Student: How can an antibody grip a mostly helical site where hydrophobic side chains lie among arginines, aspartates and histidines? The target is a DUF2470 domain-containing protein: MPHIFESDVVAAILRHMNVDHADDNFLIARAFATASDLKITDAVMTDLDGHSGVWQITRAGIPEELRVPWPGGPIDERAAVRREIVALYDVACEKLGIEPRPH

The starting Fv, with heavy and light chains each numbered sequentially, is: VH: QVQLVESGAEVKKPGSSVKVSCKASGGTFSTSAFSWVRQAPGRGLEWMGRFNVLRGIANYAQNFPGRVTITADKSTSTVYMELRSLTSDDTAVYYCARFGFWPTENVWGQGTMVTVSS VL: AIRMTQSPSTLSASVGDRVTITCRASQTISDFLAWYQQKPGKAPKLLIYDASSLYSGVPSRFSGSGSGTEFTLTISSLQPDDFATYYCQQLFDDPQFTFGQGTRLEIK

Computed backbone of the complex, before any changes:
């Protein structure tokens, strides 16, 4: 069973990702979404738990859900969420051939 | 690396306004949010407001009712803070800052001294 | 807005002393708390994020603890470079990332 973080903690993390790191959401979506001829035009983080992060991505105006497992495996502490999101960003940059910014 | 460079020091008369600029480099401007924080001499840090460039939305602290406007210019990667109806109590250093999820994106400008004197 | 209250407002100490600064939030902020050091004429510098995580390059004599509404910053053995003003900031209530009023650490 995935660890369930408190709802106000999840909301705070989502606000940070969607307000302050919107371009990182987009990179993660581009790297992990199923290959398609349709370009991803938007990505918003909508949920997370101990196993994965969840994004809503948009292709040609149509939303779909993207669930991405944490690269380091299951987590149960809030600080680990930051670590795993950073790891997802780094993997996304590698997949896309983009130089990642330092952390 | 994100860098924030603010405009130079200003001396203003009471009743006038000031507009401070903050030029961002080394990051993605159009999907970022920027805060303004001020510090009166010998006093603490006071959050004034934030502008979300992606959404085009500003939020303001309640202790500046109607006196602060924060805007951005995407073409120059610059955020602006305008403070109106200045009094001597507004004499302070004005910082632009980012407060991101990532510690390396917790970044401050060098500060802009605004002196309000008769 | 979430109100952050620091104590003490001023602390006098000697090199080698252990000091503790407290920050209290008016409501729970989980561990979404940062500590900053500020020297005169300079912008604040990040010391601690997520209440207890040490920022890169910050000496290990600095440590943070707490969750919910009560937080502490501890300097285990003061050095001359540590005489400064310290601020806490909550990063829970986006966009209103409010600060404590500050604690000035002075040479005794």
């Amino acid at each position: 069973m995935p660890h369930i973080f408190e709802s106000d903690v999840v909301a705070a993390i989502l606000r940070h990702m969607n307000v302050d790191h919107a371009d990182d959401n987009f990179l993660i979506a581009r790297a992990f979404a199923t290959a398609s001829d349709l370009k991803i035009t938007d990505a918003v983080m909508t949920d997370l738990d101990g196993h994965s992060g969840v994004w809503q991505i948009t292709r040609a105006g149509i939303p779909e859900e993207l669930r991405v497992p944490w690269p380091g495996g299951p987590i149960d502490e809030r600080a680990a969420v930051r670590r795993e999101i950073v790891a997802l960003y780094d993997v996304a940059c590698e997949k896309l051939g983009i130089e990642p910014r330092p952390h | 690396q994100v860098q924030l460079v603010e405009s130079g020091a200003e001396v203003k008369k009471p009743g006038s306004s000031v507009k401070v600029s903050c030029k961002a480099s080394g990051g993605t401007f159009s999907t970022s949010a920027f805060s303004w924080v001020r510090q009166a001499p010998g006093r603490g840090l006071e959050w004034m407001g934030r502008f979300n460039v992606l959404r085009g939305i500003a939020n303001y602290a309640q202790n500046f009712p109607g006196r602060v406007t924060i805007t951005a210019d995407k073409s120059t990667s610059t955020v602006y803070m305008e403070l109106r109806s200045l009094t001597s109590d507004d004499t302070a250093v004005y910082y632009c800052a980012r407060f991101g999820f990532w510690p390396t994106e917790n970044v401050w400008g060098q500060g802009t001294m605004v002196t309000v004197s008769s | 807005a979430i109100r952050m209250t620091q104590s003490p407002s001023t602390l006098s100490a000697s090199v080698g002393d252990r000091v503790t600064i407290t920050c209290r939030a008016s409501q729970t902020i989980s561990d979404f708390l940062a500590w900053y050091q500020q020297k005169p004429g300079k912008a604040p510098k990040l010391l601690i994020y997520d209440a207890s995580s040490l920022y890169s390059g910050v000496p290990s004599r600095f440590s943070g603890s707490g969750s919910g509404t009560e937080f502490t910053l501890t300097i285990s053995s003061l050095q001359p470079d540590d005489f400064a003003t310290y601020y806490c900031q909550q990063l829970f209530d986006d966009p209103q990332f409010t600060f404590g009023q500050g604690t000035r650490l002075e040479i005794k």

Tutor: It has to cover nonpolar surface while accommodating those polar groups. All structures and outcomes here are computed, not measured. Each mutant is built on the baseline, the best design so far, and displaces it only by doing better.

Student: Light D50, in CDR-L2, forms salt bridges with target R78 and R82. True or false: light D50→I binds less tightly than the baseline.

Tutor: True, far less tightly by prediction, with no reliable pose. Isoleucine probably leaves both arginines short of a countercharge.

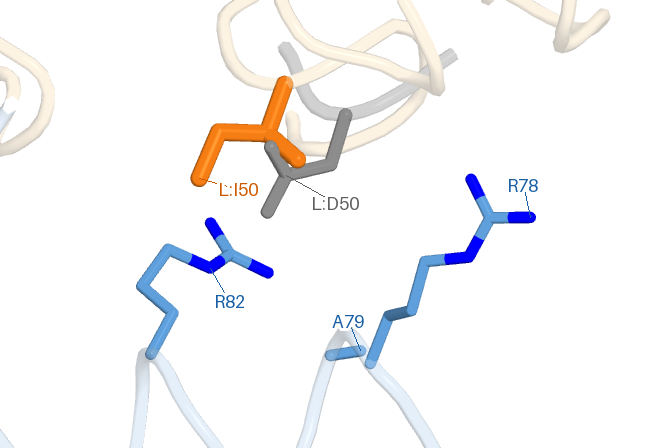
Light D50→I beside target R78, A79 and R82, with the old side chain gray, the new one orange and target residues blue. Dashes in these pictures mark polar contacts in a single prediction; some don't hold up in repeat predictions, and the text doesn't count them.

Student: Heavy T104, in CDR-H3, hydrogen-bonds to target P102's backbone and touches H103. Would you expect T104→E to loosen the hold?

Tutor: No, the predicted hold tightens, making this the baseline. Glutamate pairs with target R101 and hydrogen-bonds to H103, which may help in this setting. Elsewhere, heavy R55 gains a salt bridge to target D42.

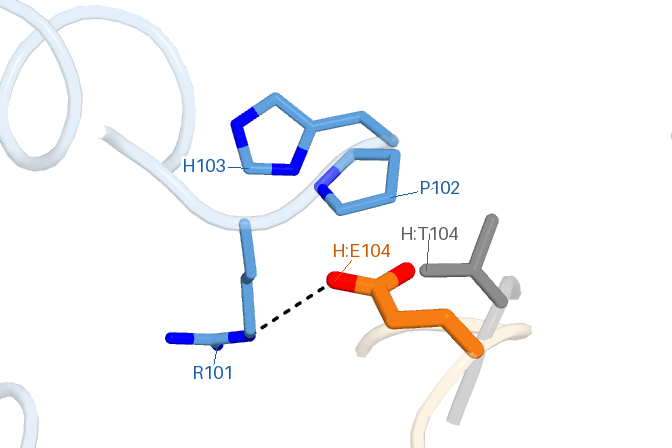
Heavy T104→E beside target R101, P102 and H103.

Student: What does heavy R55→K, at that CDR-H2 bridge to target D42, do to binding?

Tutor: Predicted binding becomes far weaker, and the pose is uncertain. The charge remains, so arginine's reach or hydrogen bonding may matter.

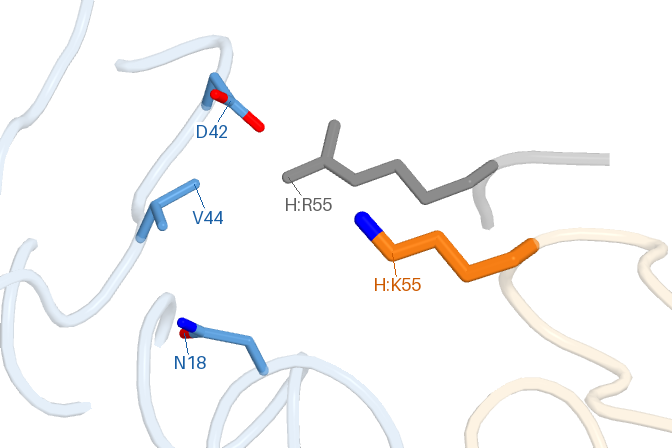
Heavy R55→K beside target N18, D42 and V44.

Student: Light D31, in CDR-L1, forms a salt bridge with target R78. Does D31→G impair binding?

Tutor: Yes, severely in the prediction, which settles on no pose. This baseline may depend on the bridge, or tolerate glycine's flexibility poorly.

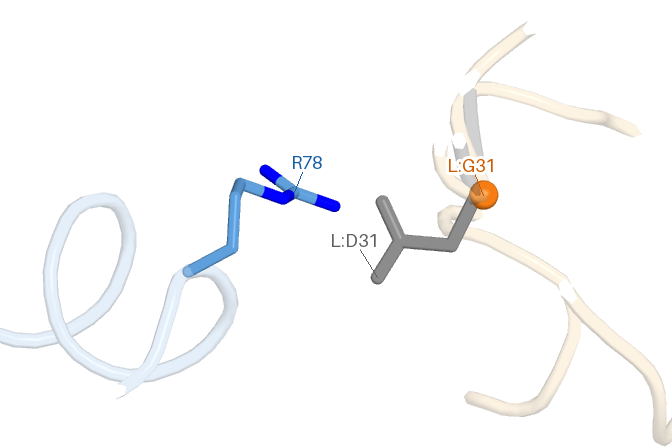
Light D31→G near target R78, laid onto the earlier pose.

Student: Light D94, in CDR-L3, rests against target R15, near the like-charged D20. Is D94→S tolerated without loss of affinity?

Tutor: No, predicted affinity falls. Serine hydrogen-bonds to target D20, but losing the R15 packing and heavy R55's salt bridge may outweigh the relief from repulsion.

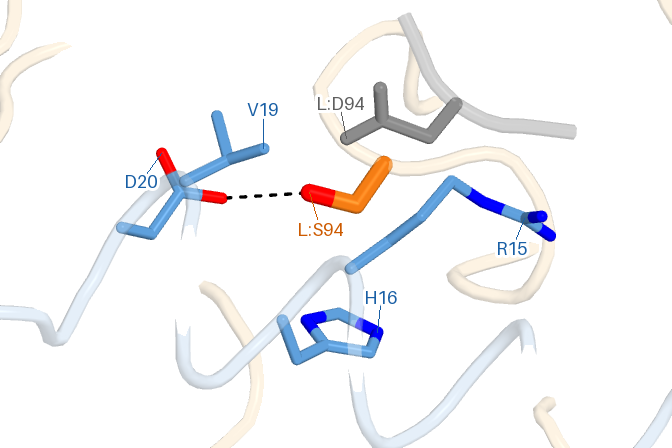
Light D94→S beside target R15, H16, V19 and D20.

Student: Back at the aspartate bridging target R78 and R82, is light D50→E predicted to bind better?

Tutor: No, far worse, without a dependable pose. Charge alone seems insufficient; glutamate may be too long.

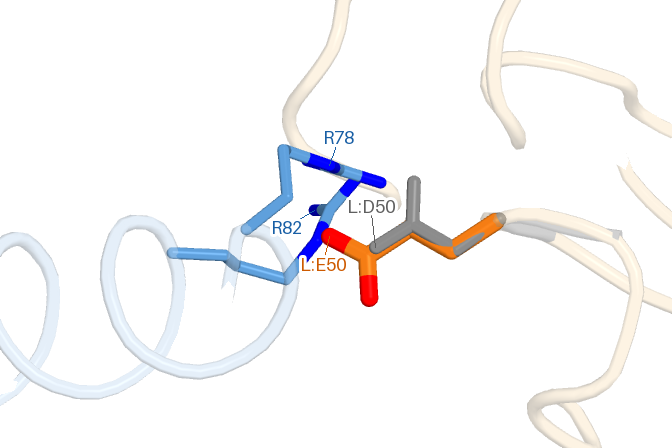
Light D50→E near target R78 and R82, laid onto the earlier pose.

Student: Heavy G100 grazes target H16, D20 and H21; heavy F101 packs against I13, H16, H21 and R82; light F92 against D8 and A12. True or false: combining heavy G100→Y, heavy F101→S and light F92→W weakens binding.

Tutor: True, predicted binding is far weaker, with no clear placement. Lost aromatic packing or added bulk could be responsible, but no replacement is isolated.

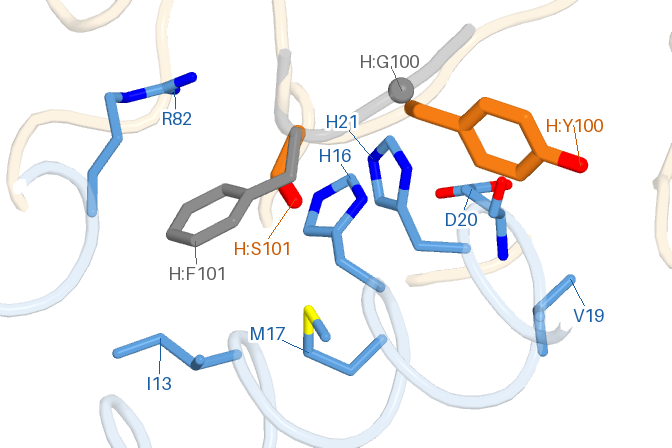
Heavy G100→Y and F101→S near target I13, H16, H21 and R82, laid onto the earlier pose.

Student: Light F32, in CDR-L1, lies against target A12, I13, H16 and R78. Would you expect F32→L to loosen the hold?

Tutor: Yes, the modelled hold loosens greatly, leaving the pose unresolved. Leucine is hydrophobic but probably cannot match the ring's broad face.

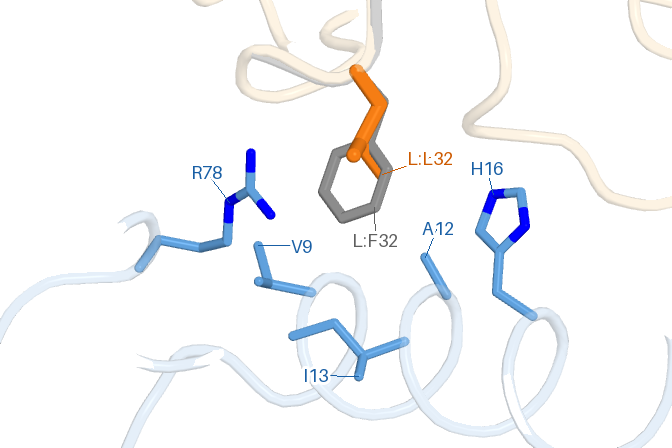
Light F32→L near target A12, I13, H16 and R78, laid onto the earlier pose.

Student: What consequence does light F32→R have at that same patch?

Tutor: Predicted binding is again much weaker, with no trustworthy pose. A positive charge likely suits neither the nonpolar surface nor target R78.

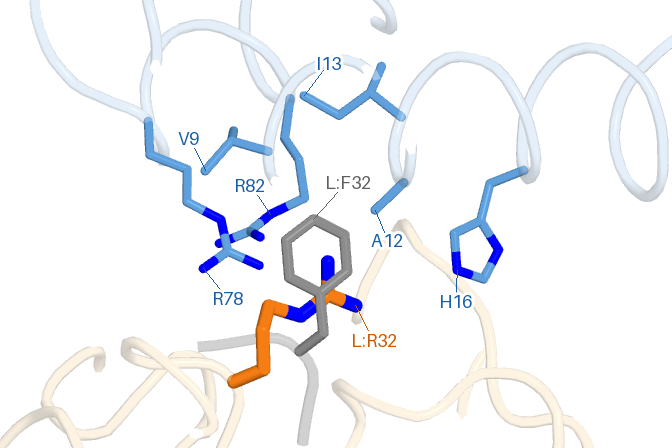
Light F32→R beside target A12, I13, H16 and R78.

Student: Heavy W102, in CDR-H3, covers target M17, H21, I85 and V86. Light S53 has no steady contact, and light D94 still meets target R15. Does heavy W102→F with light S53→L and D94→F impair binding?

Tutor: No, predicted binding improves greatly, and this becomes the baseline. Heavy F102 keeps that packing and adds target R82, light L53 brushes target A79, and light F94 spreads across target R15, H16, V19 and D20. Trading repulsion for packing plausibly helps, though the credit cannot be divided.

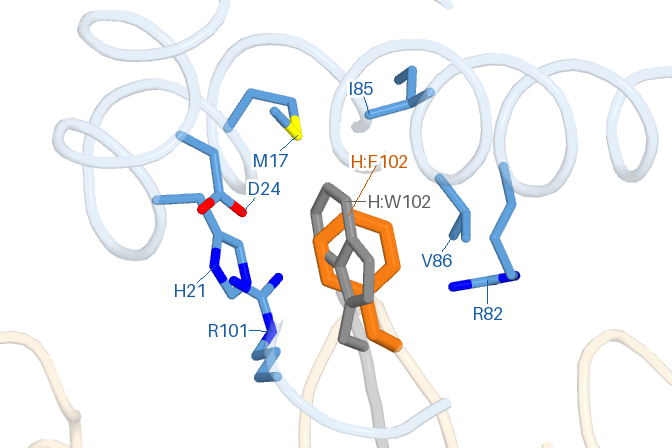
Heavy W102→F beside target M17, H21, R82, I85 and V86.

Student: Heavy N52 hydrogen-bonds to target D20 and V19's backbone, while heavy L54 skims A22 and D23. Are heavy N52→T and L54→F tolerated together with light L53→G and F94→W, at the contacts you just described?

Tutor: No, much predicted affinity is lost. Heavy T52 and F54 touch target V19 and A22 respectively, and light G53 has no steady partner. Light W94 hydrogen-bonds to target D20 but leaves H16. Losing the asparagine's hydrogen bonds may contribute.

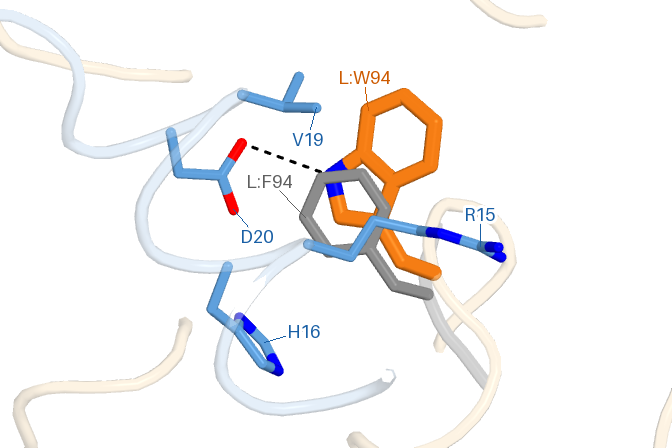
Light F94→W beside target R15, H16, V19 and D20.

Student: Heavy T31 touches target D23, heavy A33 grazes D20, heavy L54 skims A22 and D23, and light D31 bridges to R78. Is the mutant with heavy T31→S, A33→P and L54→Y plus light D31→G predicted to bind better?

Tutor: Yes, and it becomes the baseline. Heavy S31 contacts target H21 and R101, heavy P33 meets target D20, and heavy Y54 covers target A22 and D23. Light G31 nearly releases target R78, which gains a backbone hydrogen bond with light S30. These gains may offset a replacement that is harmful alone on the earlier baseline.

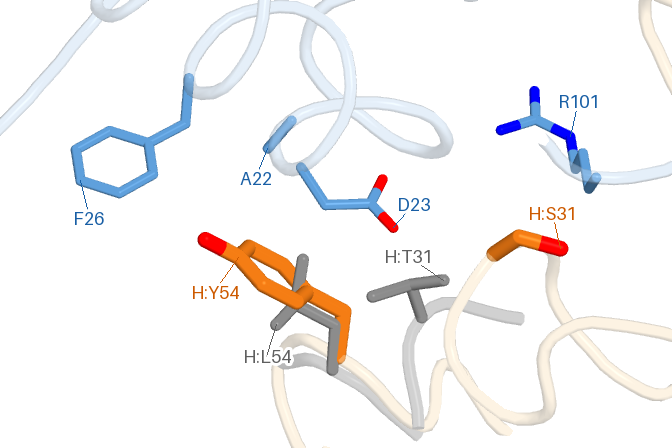
Heavy T31→S and L54→Y near target A22, D23 and R101, with the old binder laid onto the new pose.

Student: Heavy G27 brushes target P102, heavy R50 pairs with D20, heavy F102 covers the patch around M17, and light F32 meets A12, H16 and R78. True or false: heavy G27→Y, R50→H and F102→Y with light F32→E weaken binding.

Tutor: True, sharply by prediction, and no convincing pose emerges. Losing the salt bridge and the light-chain ring are both plausible causes.

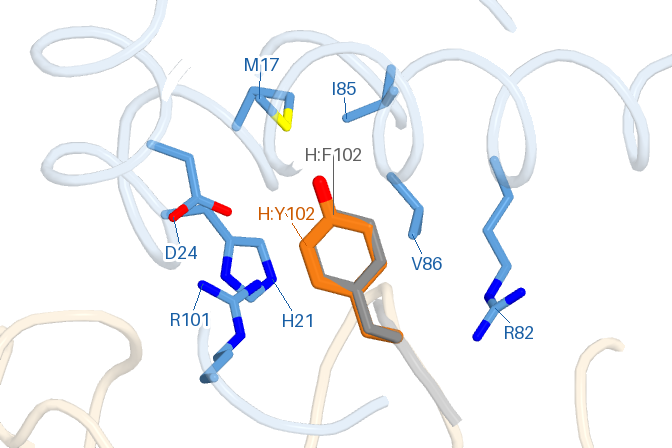
Heavy F102→Y beside target M17, H21, R82, I85 and V86.

Student: Besides heavy R50's bridge to target D20, light L91 makes a backbone hydrogen bond with target H16, which light F97 also touches. Would heavy R50→M with light L91→F and F97→Q loosen the hold?

Tutor: Yes, the predicted hold is far looser and the placement uncertain. The missing bridge is again a suspect, as is disturbed packing around target H16.

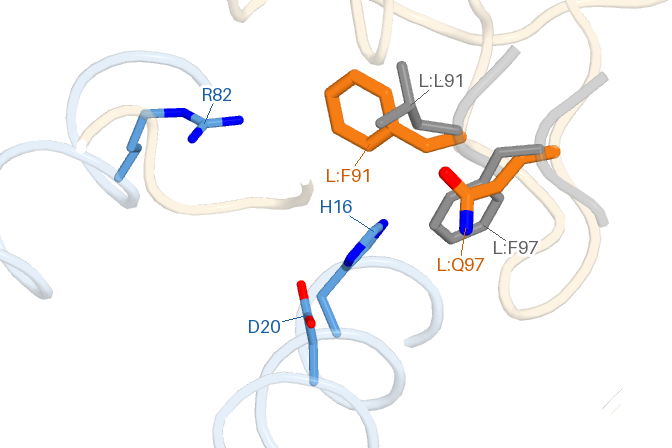
Light L91→F and F97→Q beside target H16, D20 and R82.

Student: Light Y49, in the framework, leans on target R82. What does Y49→Q do to binding?

Tutor: Computed binding weakens. Glutamine hardly reaches that arginine, and heavy F102 loses target M17 and I85, suggesting that tyrosine also supports neighboring packing.

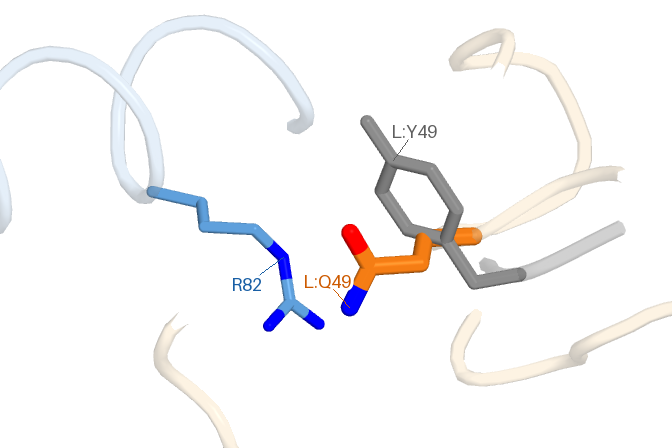
Light Y49→Q beside target R82.

Student: Light G31 grazes target R78, light F32 meets A12, H16 and R78, light Y49 meets R82, and light F94 covers R15, H16, V19 and D20. Do light G31→Y, F32→T, Y49→P and F94→R together impair binding?

Tutor: Yes, predicted binding suffers greatly. Light Y31 reaches target V9 and R78, and light R94 pairs with target D20, but light T32 and P49 make little contact. The lost aromatic packing probably outweighs the gains.

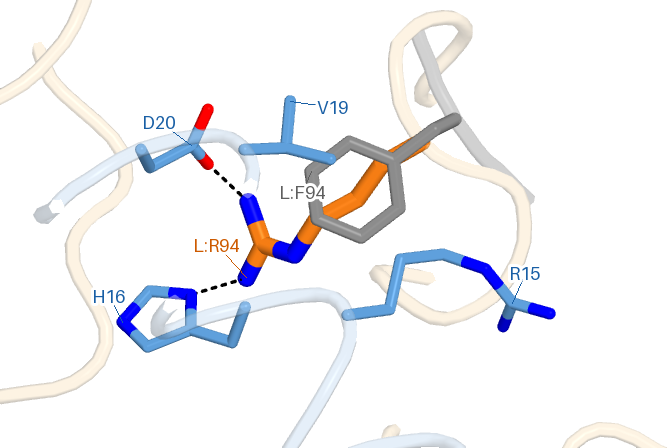
Light F94→R beside target R15, H16, V19 and D20.

Student: Heavy E104 now just rests against target H103. Is E104→G tolerated without loss of affinity?

Tutor: Yes, predicted affinity is about unchanged, so the baseline stays. Glycine hydrogen-bonds backbone to backbone with target H103, and the side chain appears dispensable here.

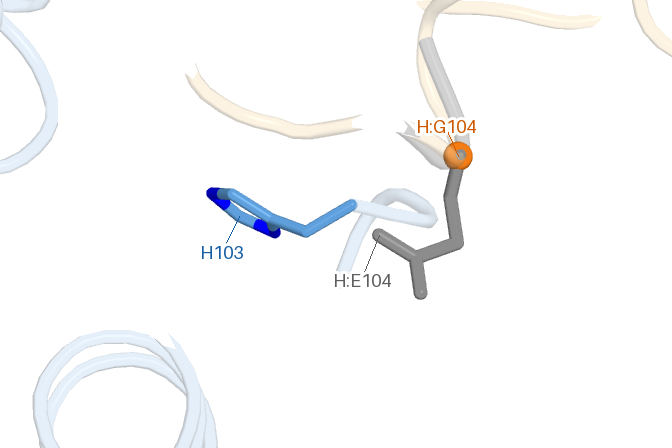
Heavy E104→G beside target H103.

Student: Light D50 still bridges target R78 and R82. Is light D50→A predicted to be the better binder?

Tutor: No, far worse. Alanine only brushes target R82, and light F32 loses target R78. Aspartate probably both balances and positions the arginines.

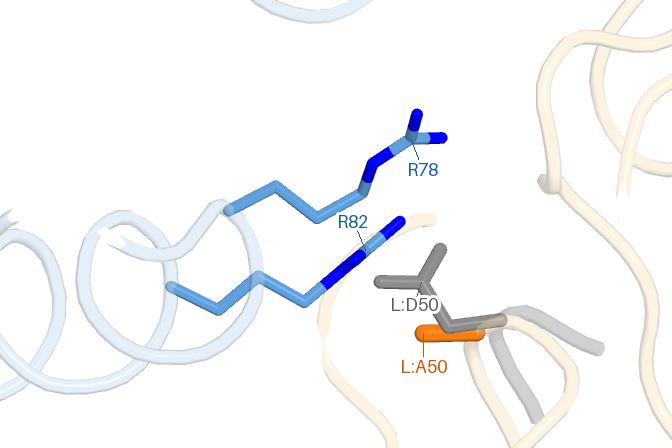
Light D50→A beside target R78 and R82.

Student: Which design is best overall?

Tutor: The one carrying heavy T31→S, A33→P, L54→Y, W102→F and T104→E with light D31→G, S53→L and D94→F. It is predicted to bind far better than the start, with a confidently modelled interface: VH: QVQLVESGAEVKKPGSSVKVSCKASGGTFSSSPFSWVRQAPGRGLEWMGRFNVYRGIANYAQNFPGRVTITADKSTSTVYMELRSLTSDDTAVYYCARFGFFPEENVWGQGTMVTVSS VL: AIRMTQSPSTLSASVGDRVTITCRASQTISGFLAWYQQKPGKAPKLLIYDASLLYSGVPSRFSGSGSGTEFTLTISSLQPDDFATYYCQQLFDFPQFTFGQGTRLEIK

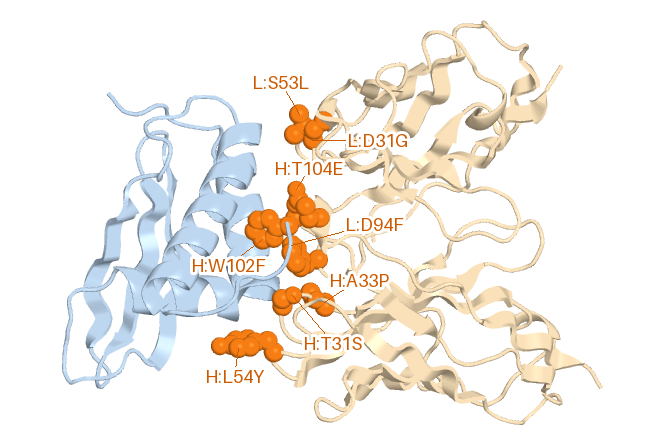
The final complex, with the target pale blue, the binder pale orange and side chains that differ from the start as orange spheres.

Student: So what does this target want from a binder?

Tutor: The predictions most clearly favor aspartate at light 50 for target R78 and R82, with the rings of light F32 and Y49 alongside, and arginine at heavy 55. On evidence from combined replacements, they also favor heavy F101 and F102 over the hydrophobic helix faces, light F94 along target R15 to D20, and heavy R50 and N52 as polar partners for target D20 and V19's backbone. Heavy 104 and light 31 can do without a side chain in the final setting. The predictions disfavor stripping the central rings or neutralizing light 50, and even conservative replacements at light 32, light 50 and heavy 55, where shape seems to matter alongside charge and hydrophobicity.